# Designing an antibody against an ABM domain protein from Clavispora lusitaniae

The target is a small ABM domain-containing protein from the yeast Clavispora lusitaniae, and the binder is an antibody Fv, a pair of heavy and light variable domains.

Target sequence: MPPFTPYYAVVFVSKMNDLSDEDAKEYEELATRMSDLATTQSGYLGVDSVRDESKKGITVSYWADLDSIRHWKLNSDHTMARNQRARFYSYCSTKITKVERAYDFSN

Starting design: VH: QVQLVQSGAEVKKPGASVKVSCKASGFTFTNGFMHWVRQAPGQRLEWMGWIIPRTGKTIYDAKFQGRVTITRDTSASTAYMELSSLRSEDTAVYYCARQDGGEDALGVWGQGTLVTVSS VL: DIVMTQSPDSLAVSLGERATINCKSSQSLYARYSGKNFLAWYQQKPGQPPKLLIYWASNRASGVPDRFSGSGSGTDFTLTISSLQAEDVAVYYCKQSRRGTTFGGGTKVEIK

Predicted starting complex, target first:
């Protein structure tokens, strides 16, 4: 087996509320700001994100080390205050995981 | 030591272009945002745009859209701002400035580059 | 587009006295989901680049003396220098970053 350098995946699962047009616009502005900010962080490796018609979403962000995740959490908490999350989500959870192996395929 | 060092003063004629460089040292260049701000003599500061050095993504103020191009060379830890179709009212000191977080605060500034546009 | 208006255009203050600078925005700078006002204050001395003093309306940047304080929310903001020192002679700018980025017109502070 070739050597593998472990990295981390932060798994965020959420269900969005039915938003007014105003709140949906504000959420989109926030999401763009957070996405831009994430790409500026040391240790950022990438992100995969989907949301279906039922407003259930899964975002997996990838990070080089735990310190990078801690720095990002501080910045994201300043960008989206914890007490404001209930305006946008009826449910959310975060799991910090270590990627011990990875296998990729593309055509 | 954290610093941004800009290229030297320039004198240009109307209709020309100018490209100002901003070399970073003392921090990881690909972290954060790099902004460009100008100041005409005796006037307020005027924001022009930013770049994310890691990705190359840019946002420009509407006033400069179509005339400004912000770029970077990550291997040289250097950001660039090019302004085309120069007019006399583009005479100003041009600054680069670094933002490292979501507070949108410009904590590190270059020394400024005077660009003079004279007919 | 958010218009930023500073007042006064200039003020003269005796050494050790309080200087008060006002900044008003045409739209609210409060972002509900962050709980922050995207308003910063900068100091610019002659021949120098600006220096960050305050971010998020009231947070002092690292190395900024305690005599500088920011207050306000929404559309009305204040920078206060509680005891003016000789080295505080400068032009002060507010800046919004809620929607794009816009600087105020500046306030020149002088020793009376």
């Amino acid at each position: 087996m070739p050597p593998f350098t472990p990295y981390y995946a932060v798994v965020f699962v959420s269900k969005m509320n039915d938003l007014s047009d105003e709140d949906a616009k504000e959420y989109e502005e926030l999401a763009t700001r957070m996405s831009d900010l994430a790409t500026t962080q040391s240790g950022y490796l990438g992100v995969d994100s989907v949301r279906d018609e039922s407003k259930k979403g899964i975002t997996v962000s990838y990070w080089a080390d735990l310190d990078s995740i801690r720095h990002w959490k501080l910045n994201s908490d300043h960008t989206m205050a914890r007490n404001q999350r209930a305006r946008f989500y009826s449910y959310c959870s975060t799991k910090i995981t270590k990627v011990e192996r990875a296998y990729d395929f593309s055509n | 030591q954290v610093q941004l060092v800009q290229s030297g003063a320039e004198v240009k004629k109307p209709g020309a272009s100018v490209k100002v460089s901003c070399k970073a040292s003392g921090f990881t260049f690909t972290n954060g945002f790099m902004h460009w701000v100008r100041q005409a003599p005796g006037q307020r500061l005027e924001w022009m745009g930013w770049i994310i050095p890691r990705t190359g993504k840019t946002i420009y103020d509407a006033k400069f859209q179509g005339r400004v191009t912000i770029t970077r060379d990550t291997s040289a830890s250097t950001a660039y701002m090019e302004l085309s179709s120069l007019r006399s009212e583009d005479t100003a000191v041009y600054y680069c400035a670094r933002q490292d977080g979501g507070e949108d605060a410009l904590g590190v500034w270059g020394q400024g580059t005077l660009v003079t546009v004279s007919s | 587009d958010i218009v930023m208006t500073q007042s006064p255009d200039s003020l003269a203050v005796s050494l050790g006295e309080r200087a008060t600078i006002n900044c008003k925005s045409s739209q609210s700078l409060y972002a509900r989901y962050s709980g922050k006002n995207f308003l910063a204050w900068y100091q610019q001395k002659p021949g120098q680049p600006p220096k960050l003093l305050i971010y998020w309306a009231s947070n002092r940047a690292s190395g900024v003396p305690d005599r500088f304080s920011g207050s306000g929310s929404g559309t009305d903001f204040t920078l206060t220098i509680s005891s003016l020192q000789a080295e505080d002679v400068a032009v002060y700018y507010c800046k919004q970053s809620r929607r794009g980025t816009t600087f105020g017109g500046g306030t020149k502070v002088e020793i009376k």

The site is mostly helical. One stretch of the target runs from Glu26 to Thr40, with Arg33 and Asp36 in the middle, and leads into a loop holding Gln41, Ser42 and Tyr44. A second runs from Asn75 to Phe88. Antibody residues are labelled heavy or light and numbered sequentially along each chain.

All the structures and outcomes here come from computer modelling, so they are plausible predictions that no experiment has checked. Each design is made from the best one so far, called the reference, and compared with it.

## Light Y33K/R98N

Light Tyr33, in CDR-L1, rests against the target's Glu26, Leu30 and Phe88, and its backbone hydrogen-bonds to that of Ala81. Light Arg98, in CDR-L3, forms a salt bridge with the target's Glu29.

With lysine and asparagine in their places, the design ranks lower than the starting reference. The model cannot place it on the target with confidence, so there are no new contacts to inspect. Lysine may be a poor substitute for a ring on a partly hydrophobic patch, and neutral asparagine cannot form a salt bridge. Either could be responsible.

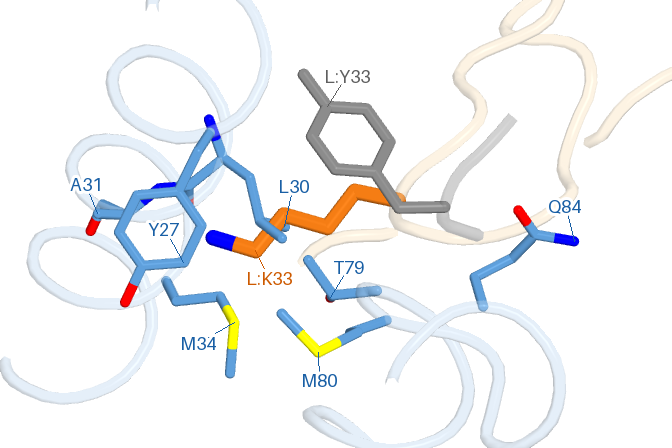
Light Y33K overlaid on the reference pose near the target's Leu30, Met80 and Gln84, with the old side chain gray, the new one orange and target residues blue. Each close-up shows one of several predicted models, with close polar atoms joined by dashes; the discussion ignores those that don't recur across predictions.

## Heavy T30E / light Y33P

Heavy Thr30 only grazes the target's Thr40. Its mutation to glutamate comes with a proline in place of light Tyr33, the ring beside the target's Leu30 and Phe88.

Predicted binding is far worse, and no reliable pose emerges. Proline removes the ring and restricts a backbone that hydrogen-bonds to the target's Ala81. That makes it the likelier cause, although the glutamate could contribute.

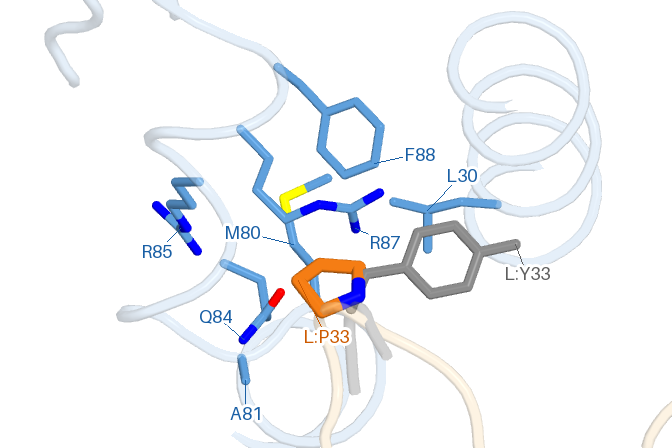
Light Y33P overlaid on the reference pose, with the target's Leu30, Ala81 and Phe88.

## Heavy F33M / light F38L

Two phenylalanines become aliphatic. Heavy Phe33 lies across the target's Asp36, Leu37 and Thr40, while light Phe38 sits against the target's Arg33.

The design ranks far below the reference, and its position is uncertain. Methionine and leucine are still hydrophobic, so that property alone seems insufficient at one or both sites. A ring offers a flat, rigid surface, and beside an arginine it can also attract the positive charge.

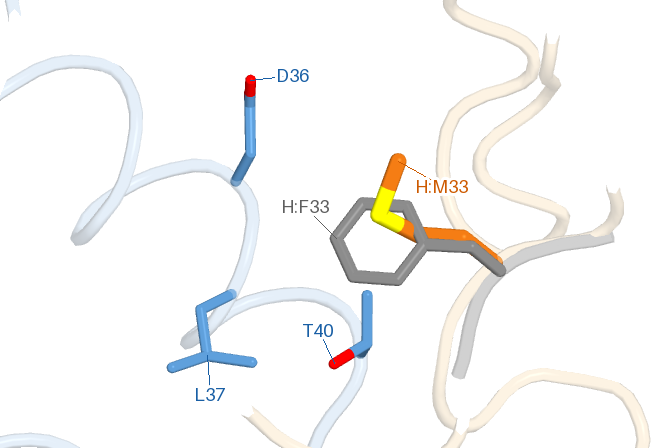
Heavy F33M overlaid on the reference pose, beside the target's Asp36, Leu37 and Thr40.

## Heavy P53L/D104G

Heavy Pro53, in CDR-H2, has no lasting contact with the target. Heavy Asp104, in CDR-H3, forms a salt bridge with the target's Arg33.

This pair is predicted to diminish binding sharply, and the model finds no convincing pose. Glycine leaves the target's Arg33 without its acidic partner, which is the most direct explanation. Removing a proline and adding a glycine could also loosen both loops.

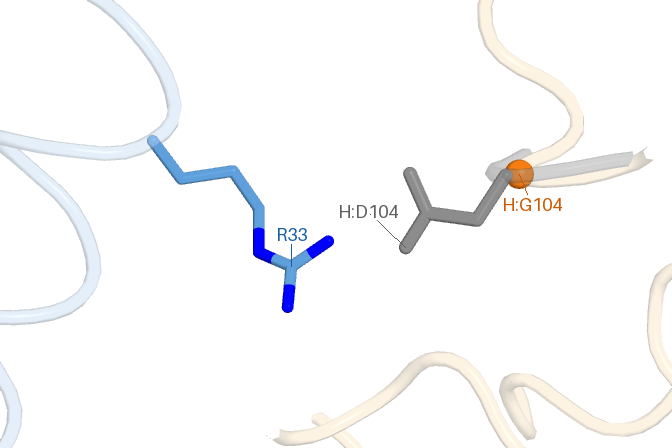
Heavy D104G overlaid on the reference pose, next to the target's Arg33.

## Heavy R54K / light S34Q

Heavy Arg54 hydrogen-bonds to the target's backbone at Thr39 and Gln41, where the helix gives way to a loop. Light Ser34 touches the target's Thr79.

The result is expected to be a much weaker binder, with no dependable pose. Lysine keeps the charge but lacks arginine's broad guanidinium group, which can donate hydrogen bonds to several backbone oxygens at once. Glutamine may also be too large for the serine's space.

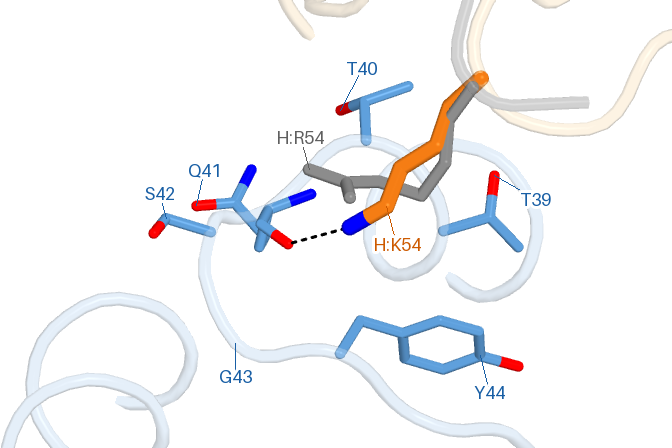
Heavy R54K beside the target's stretch from Thr39 to Tyr44.

## Heavy F33L / light W56L

Leucine replaces both heavy Phe33, which covers the target's Asp36, Leu37 and Thr40, and light Trp56, which leans on the target's His78.

The ranking drops steeply, and the binding arrangement is unresolved. As with methionine, an aliphatic residue at heavy 33 may not reproduce the ring's fit. The loss of tryptophan's wide face against the histidine could matter just as much.

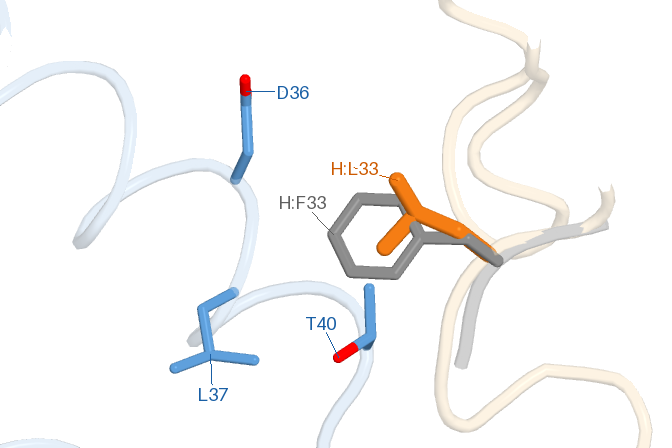
Heavy F33L overlaid on the reference pose, with the target's Asp36, Leu37 and Thr40.

## Heavy N31S / light F38E

Heavy Asn31 touches the target's Ser42 and hydrogen-bonds to its backbone. Light Phe38, the ring against the target's Arg33, becomes an acid.

This design is predicted to bind far worse and cannot be positioned reliably. A glutamate near an arginine looks attractive, but the target's Arg33 already pairs with heavy Asp104 and may be better served by a ring here. The shorter serine might also fall short of the target's Ser42.

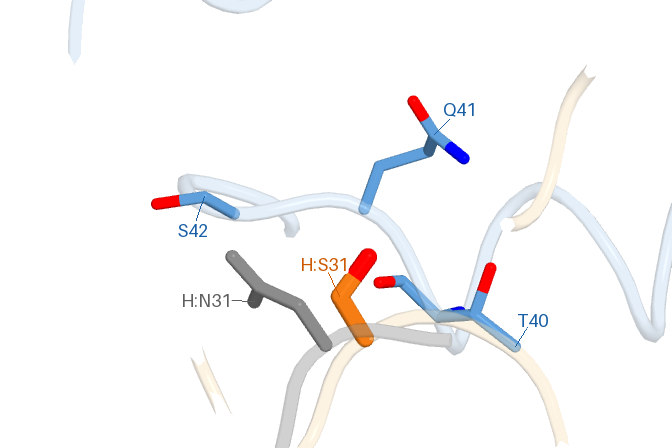
Heavy N31S overlaid on the reference pose, near the target's Thr40, Gln41 and Ser42.

## Heavy Q99E/L106I

Heavy Gln99 and Leu106 lie near opposite ends of CDR-H3, and neither makes steady contact with the target. One mutation adds a negative charge, and the other shifts a side-chain branch closer to the backbone.

The design ranks far higher and becomes the reference, so both mutations are carried forward. Neither new residue settles against the target. Elsewhere, heavy Ile52 gains contact with the target's Thr39 and heavy Arg54 with its Tyr44, while light Arg32 loses a salt bridge to its Glu26.

These small shifts do not explain so large a gain. The mutations may improve the shape of CDR-H3 or its seating between the two domains, but their separate effects are unknown.

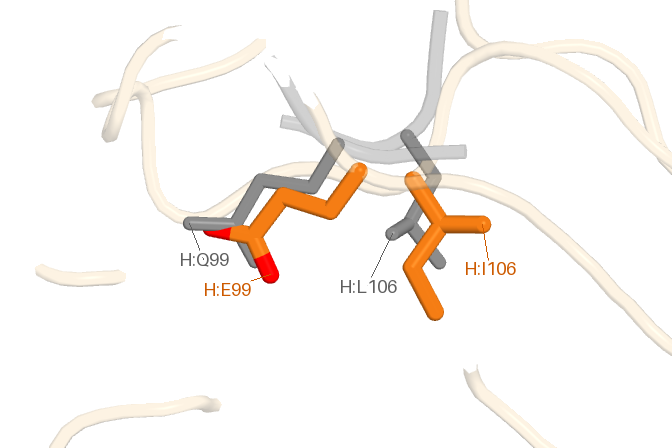
Heavy Q99E/L106I, with no target residue close enough to draw.

## Heavy N31D/G32F

In the new reference, heavy Asn31 touches the target's Ser42, and heavy Gly32 makes a backbone-to-backbone hydrogen bond with the target's Thr40.

Binding is predicted to be much weaker, and no trustworthy pose is found. Such a close backbone approach probably leaves little room for phenylalanine. Aspartate also lacks asparagine's amide and adds a charge, which may not suit this loop.

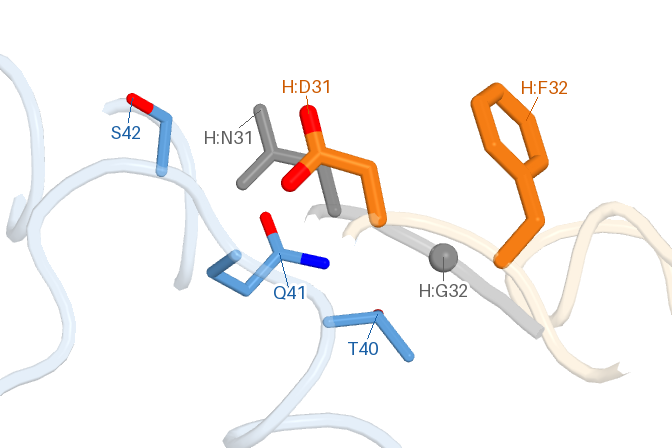
Heavy N31D/G32F beside the target's Thr40, Gln41 and Ser42.

## Heavy F33Y/R54Y

Both residues become tyrosine. Heavy Phe33 now rests on the target's Asp36 and Thr40, and heavy Arg54 touches its Tyr44 while bonding to its backbone at Thr39 and Gln41.

The design falls far below the reference, with its placement in doubt. Tyrosine, like lysine, probably cannot reproduce arginine's hydrogen bonds. At heavy 33 the ring survives, so either the added hydroxyl is unwelcome or the loss comes mainly from heavy 54.

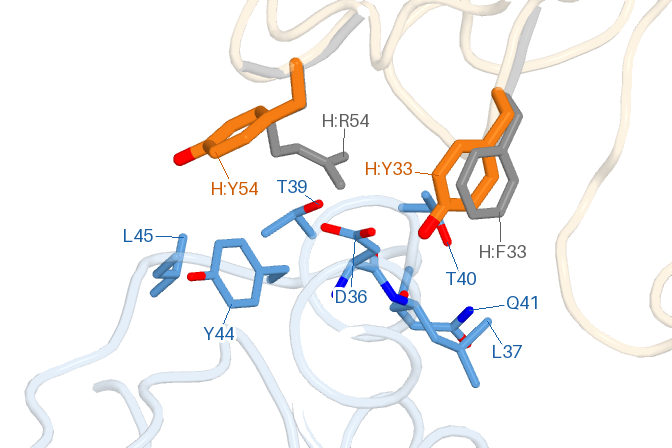
Heavy F33Y/R54Y overlaid on the reference pose, with the target's Asp36, Thr39, Thr40, Gln41 and Tyr44.

## Heavy G101D / light R98L

Heavy Gly101 brushes the target's Leu37 and Asn75. Light Arg98 holds its salt bridge with the target's Glu29.

Together the mutations are predicted to diminish binding greatly, and the model gives no clear pose. Leucine, like asparagine earlier, cannot pair with the glutamate. Aspartate may add to the cost by pushing a charge into a tight spot beside the target's Leu37.

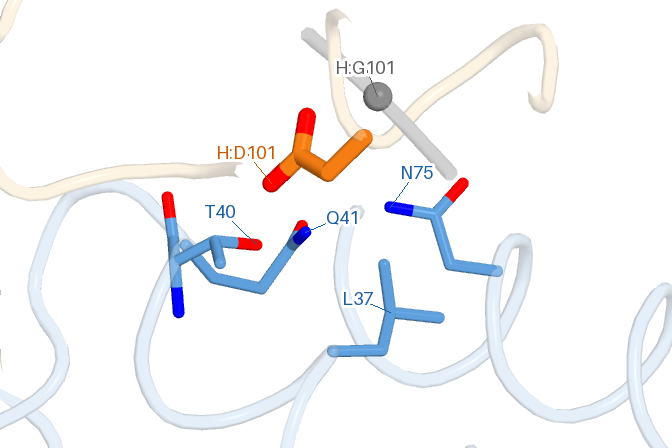
Heavy G101D overlaid on the reference pose, near the target's Leu37, Thr40 and Asn75.

## Heavy T30R/G102F

Two marginal contacts receive large side chains. Heavy Thr30 skims the target's Thr39 and Thr40, and heavy Gly102 just reaches its Leu37.

The design ranks about level with the reference, which stays in place. Heavy Arg30 finds no steady partner, while heavy Phe102 settles against the target's Asn75 and His78. There appears to be room at both positions, but the added contact brings no net predicted gain.

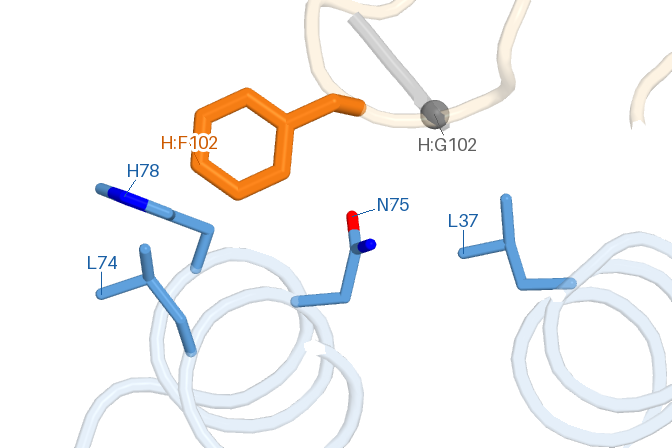
Heavy G102F with the target's Leu37, Leu74, Asn75 and His78.

## Heavy F33T / light R32Q

Threonine replaces heavy Phe33, the ring on the target's Asp36 and Thr40. Glutamine replaces light Arg32, whose positive charge sits close to that of the target's Arg87.

A much weaker binder is expected, and the pose is again uncertain. Threonine is probably too small to cover the same surface, and any relief of charge repulsion fails to compensate. Methionine, leucine, tyrosine and threonine at heavy 33 have now all accompanied large drops, though always alongside another mutation.

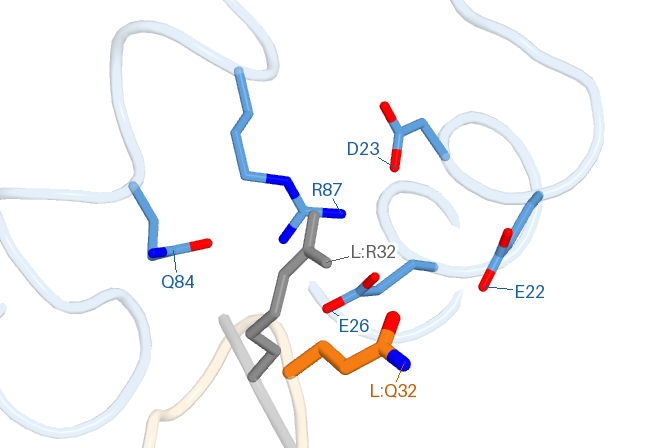
Light R32Q overlaid on the reference pose, with the target's Asp23, Glu26 and Arg87.

## Light R32G/F38V

Both mutations shrink CDR-L1 side chains: light Arg32, near the target's Arg87, and light Phe38, against the target's Arg33.

This design ranks far lower. It adopts a different pose, in which the backbone of light Gly32 hydrogen-bonds to the target's Glu28 and Arg51, and light Val38 has no steady contact. As with leucine and glutamate, losing the ring at light 38 may undermine the original arrangement. Glycine could also make the loop too flexible.

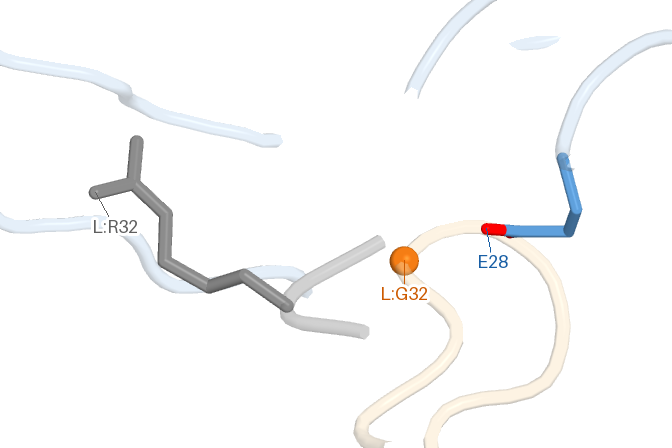
Light R32G near the target's Glu28, with the reference binder overlaid on the new pose.

## Light Y33F/F38Y

One ring loses a hydroxyl and another gains one. Light Tyr33 contacts the target's Glu26 and Leu30 and bonds to the backbone of its Ala81, while light Phe38 lies against the target's Arg33.

The pair is predicted to boost binding and becomes the reference. Light Phe33 keeps the tyrosine's contacts and also reaches the target's Glu29 and Arg33. Light Tyr38 stays against that arginine.

Without the hydroxyl, the ring at light 33 may sit more snugly along the helix, and tyrosine's electron-rich ring at light 38 may suit the positive charge. Neither mutation can take sole credit, but unlike the earlier substitutions at these positions, both keep an aromatic side chain.

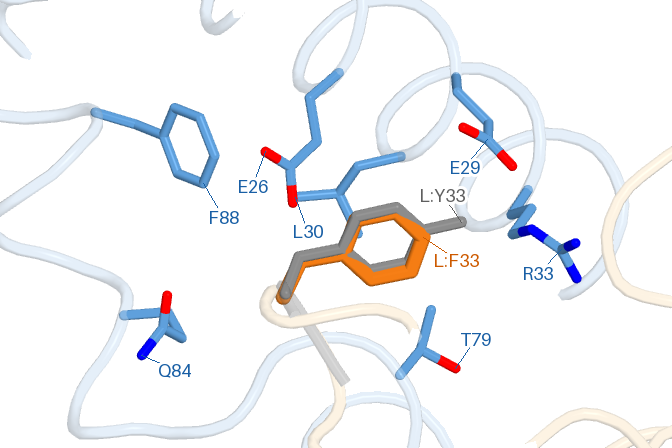
Light Y33F among the target's Glu26, Glu29, Leu30, Arg33 and Phe88.

## The resulting antibody

The best design overall combines heavy Q99E/L106I with light Y33F/F38Y. It ranks far above the start, and its interface is modelled with confidence.

Final design: VH: QVQLVQSGAEVKKPGASVKVSCKASGFTFTNGFMHWVRQAPGQRLEWMGWIIPRTGKTIYDAKFQGRVTITRDTSASTAYMELSSLRSEDTAVYYCAREDGGEDAIGVWGQGTLVTVSS VL: DIVMTQSPDSLAVSLGERATINCKSSQSLYARFSGKNYLAWYQQKPGQPPKLLIYWASNRASGVPDRFSGSGSGTDFTLTISSLQAEDVAVYYCKQSRRGTTFGGGTKVEIK

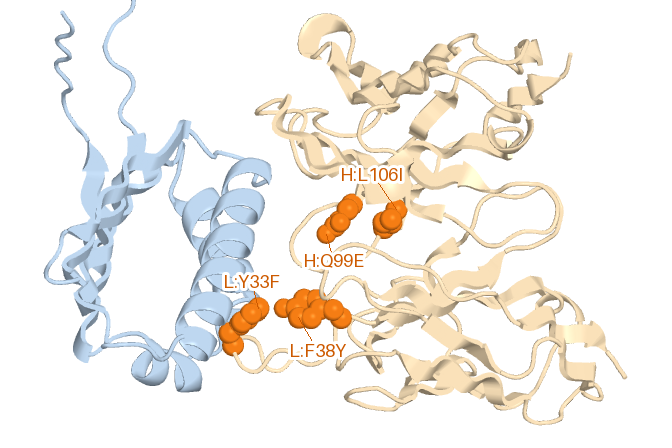
The whole final complex, with the target pale blue, the binder pale orange and the side chains that differ from the start as orange spheres.

## What this target wants from a binder

Every design changed two residues, so preferences at single positions are inferences. The predictions favor surrounding the target's Arg33 with aromatic rings at light 33 and 38, best as phenylalanine and tyrosine respectively, and an acid at heavy 104. The target's nearby acids are met by positive charges: light Arg98 and Arg99 for Glu29, and heavy Lys57 for Asp36.

Toward the end of that helix, the predictions favor phenylalanine at heavy 33, glycine at heavy 32 for a close backbone approach, and arginine at heavy 54 to bond with the target's backbone. Heavy Asn31 covers the target's Ser42, while light Trp56 and the small light Ser34 meet its His78 and Thr79. Away from direct contact, heavy Glu99 and Ile106 are favored as a pair.

The changes to avoid are replacing interface rings with aliphatic or charged side chains, removing salt-bridge partners, and crowding heavy Gly32 or Gly101. Extra bulk at heavy 30 and 102 appears tolerated, but offers no predicted advantage.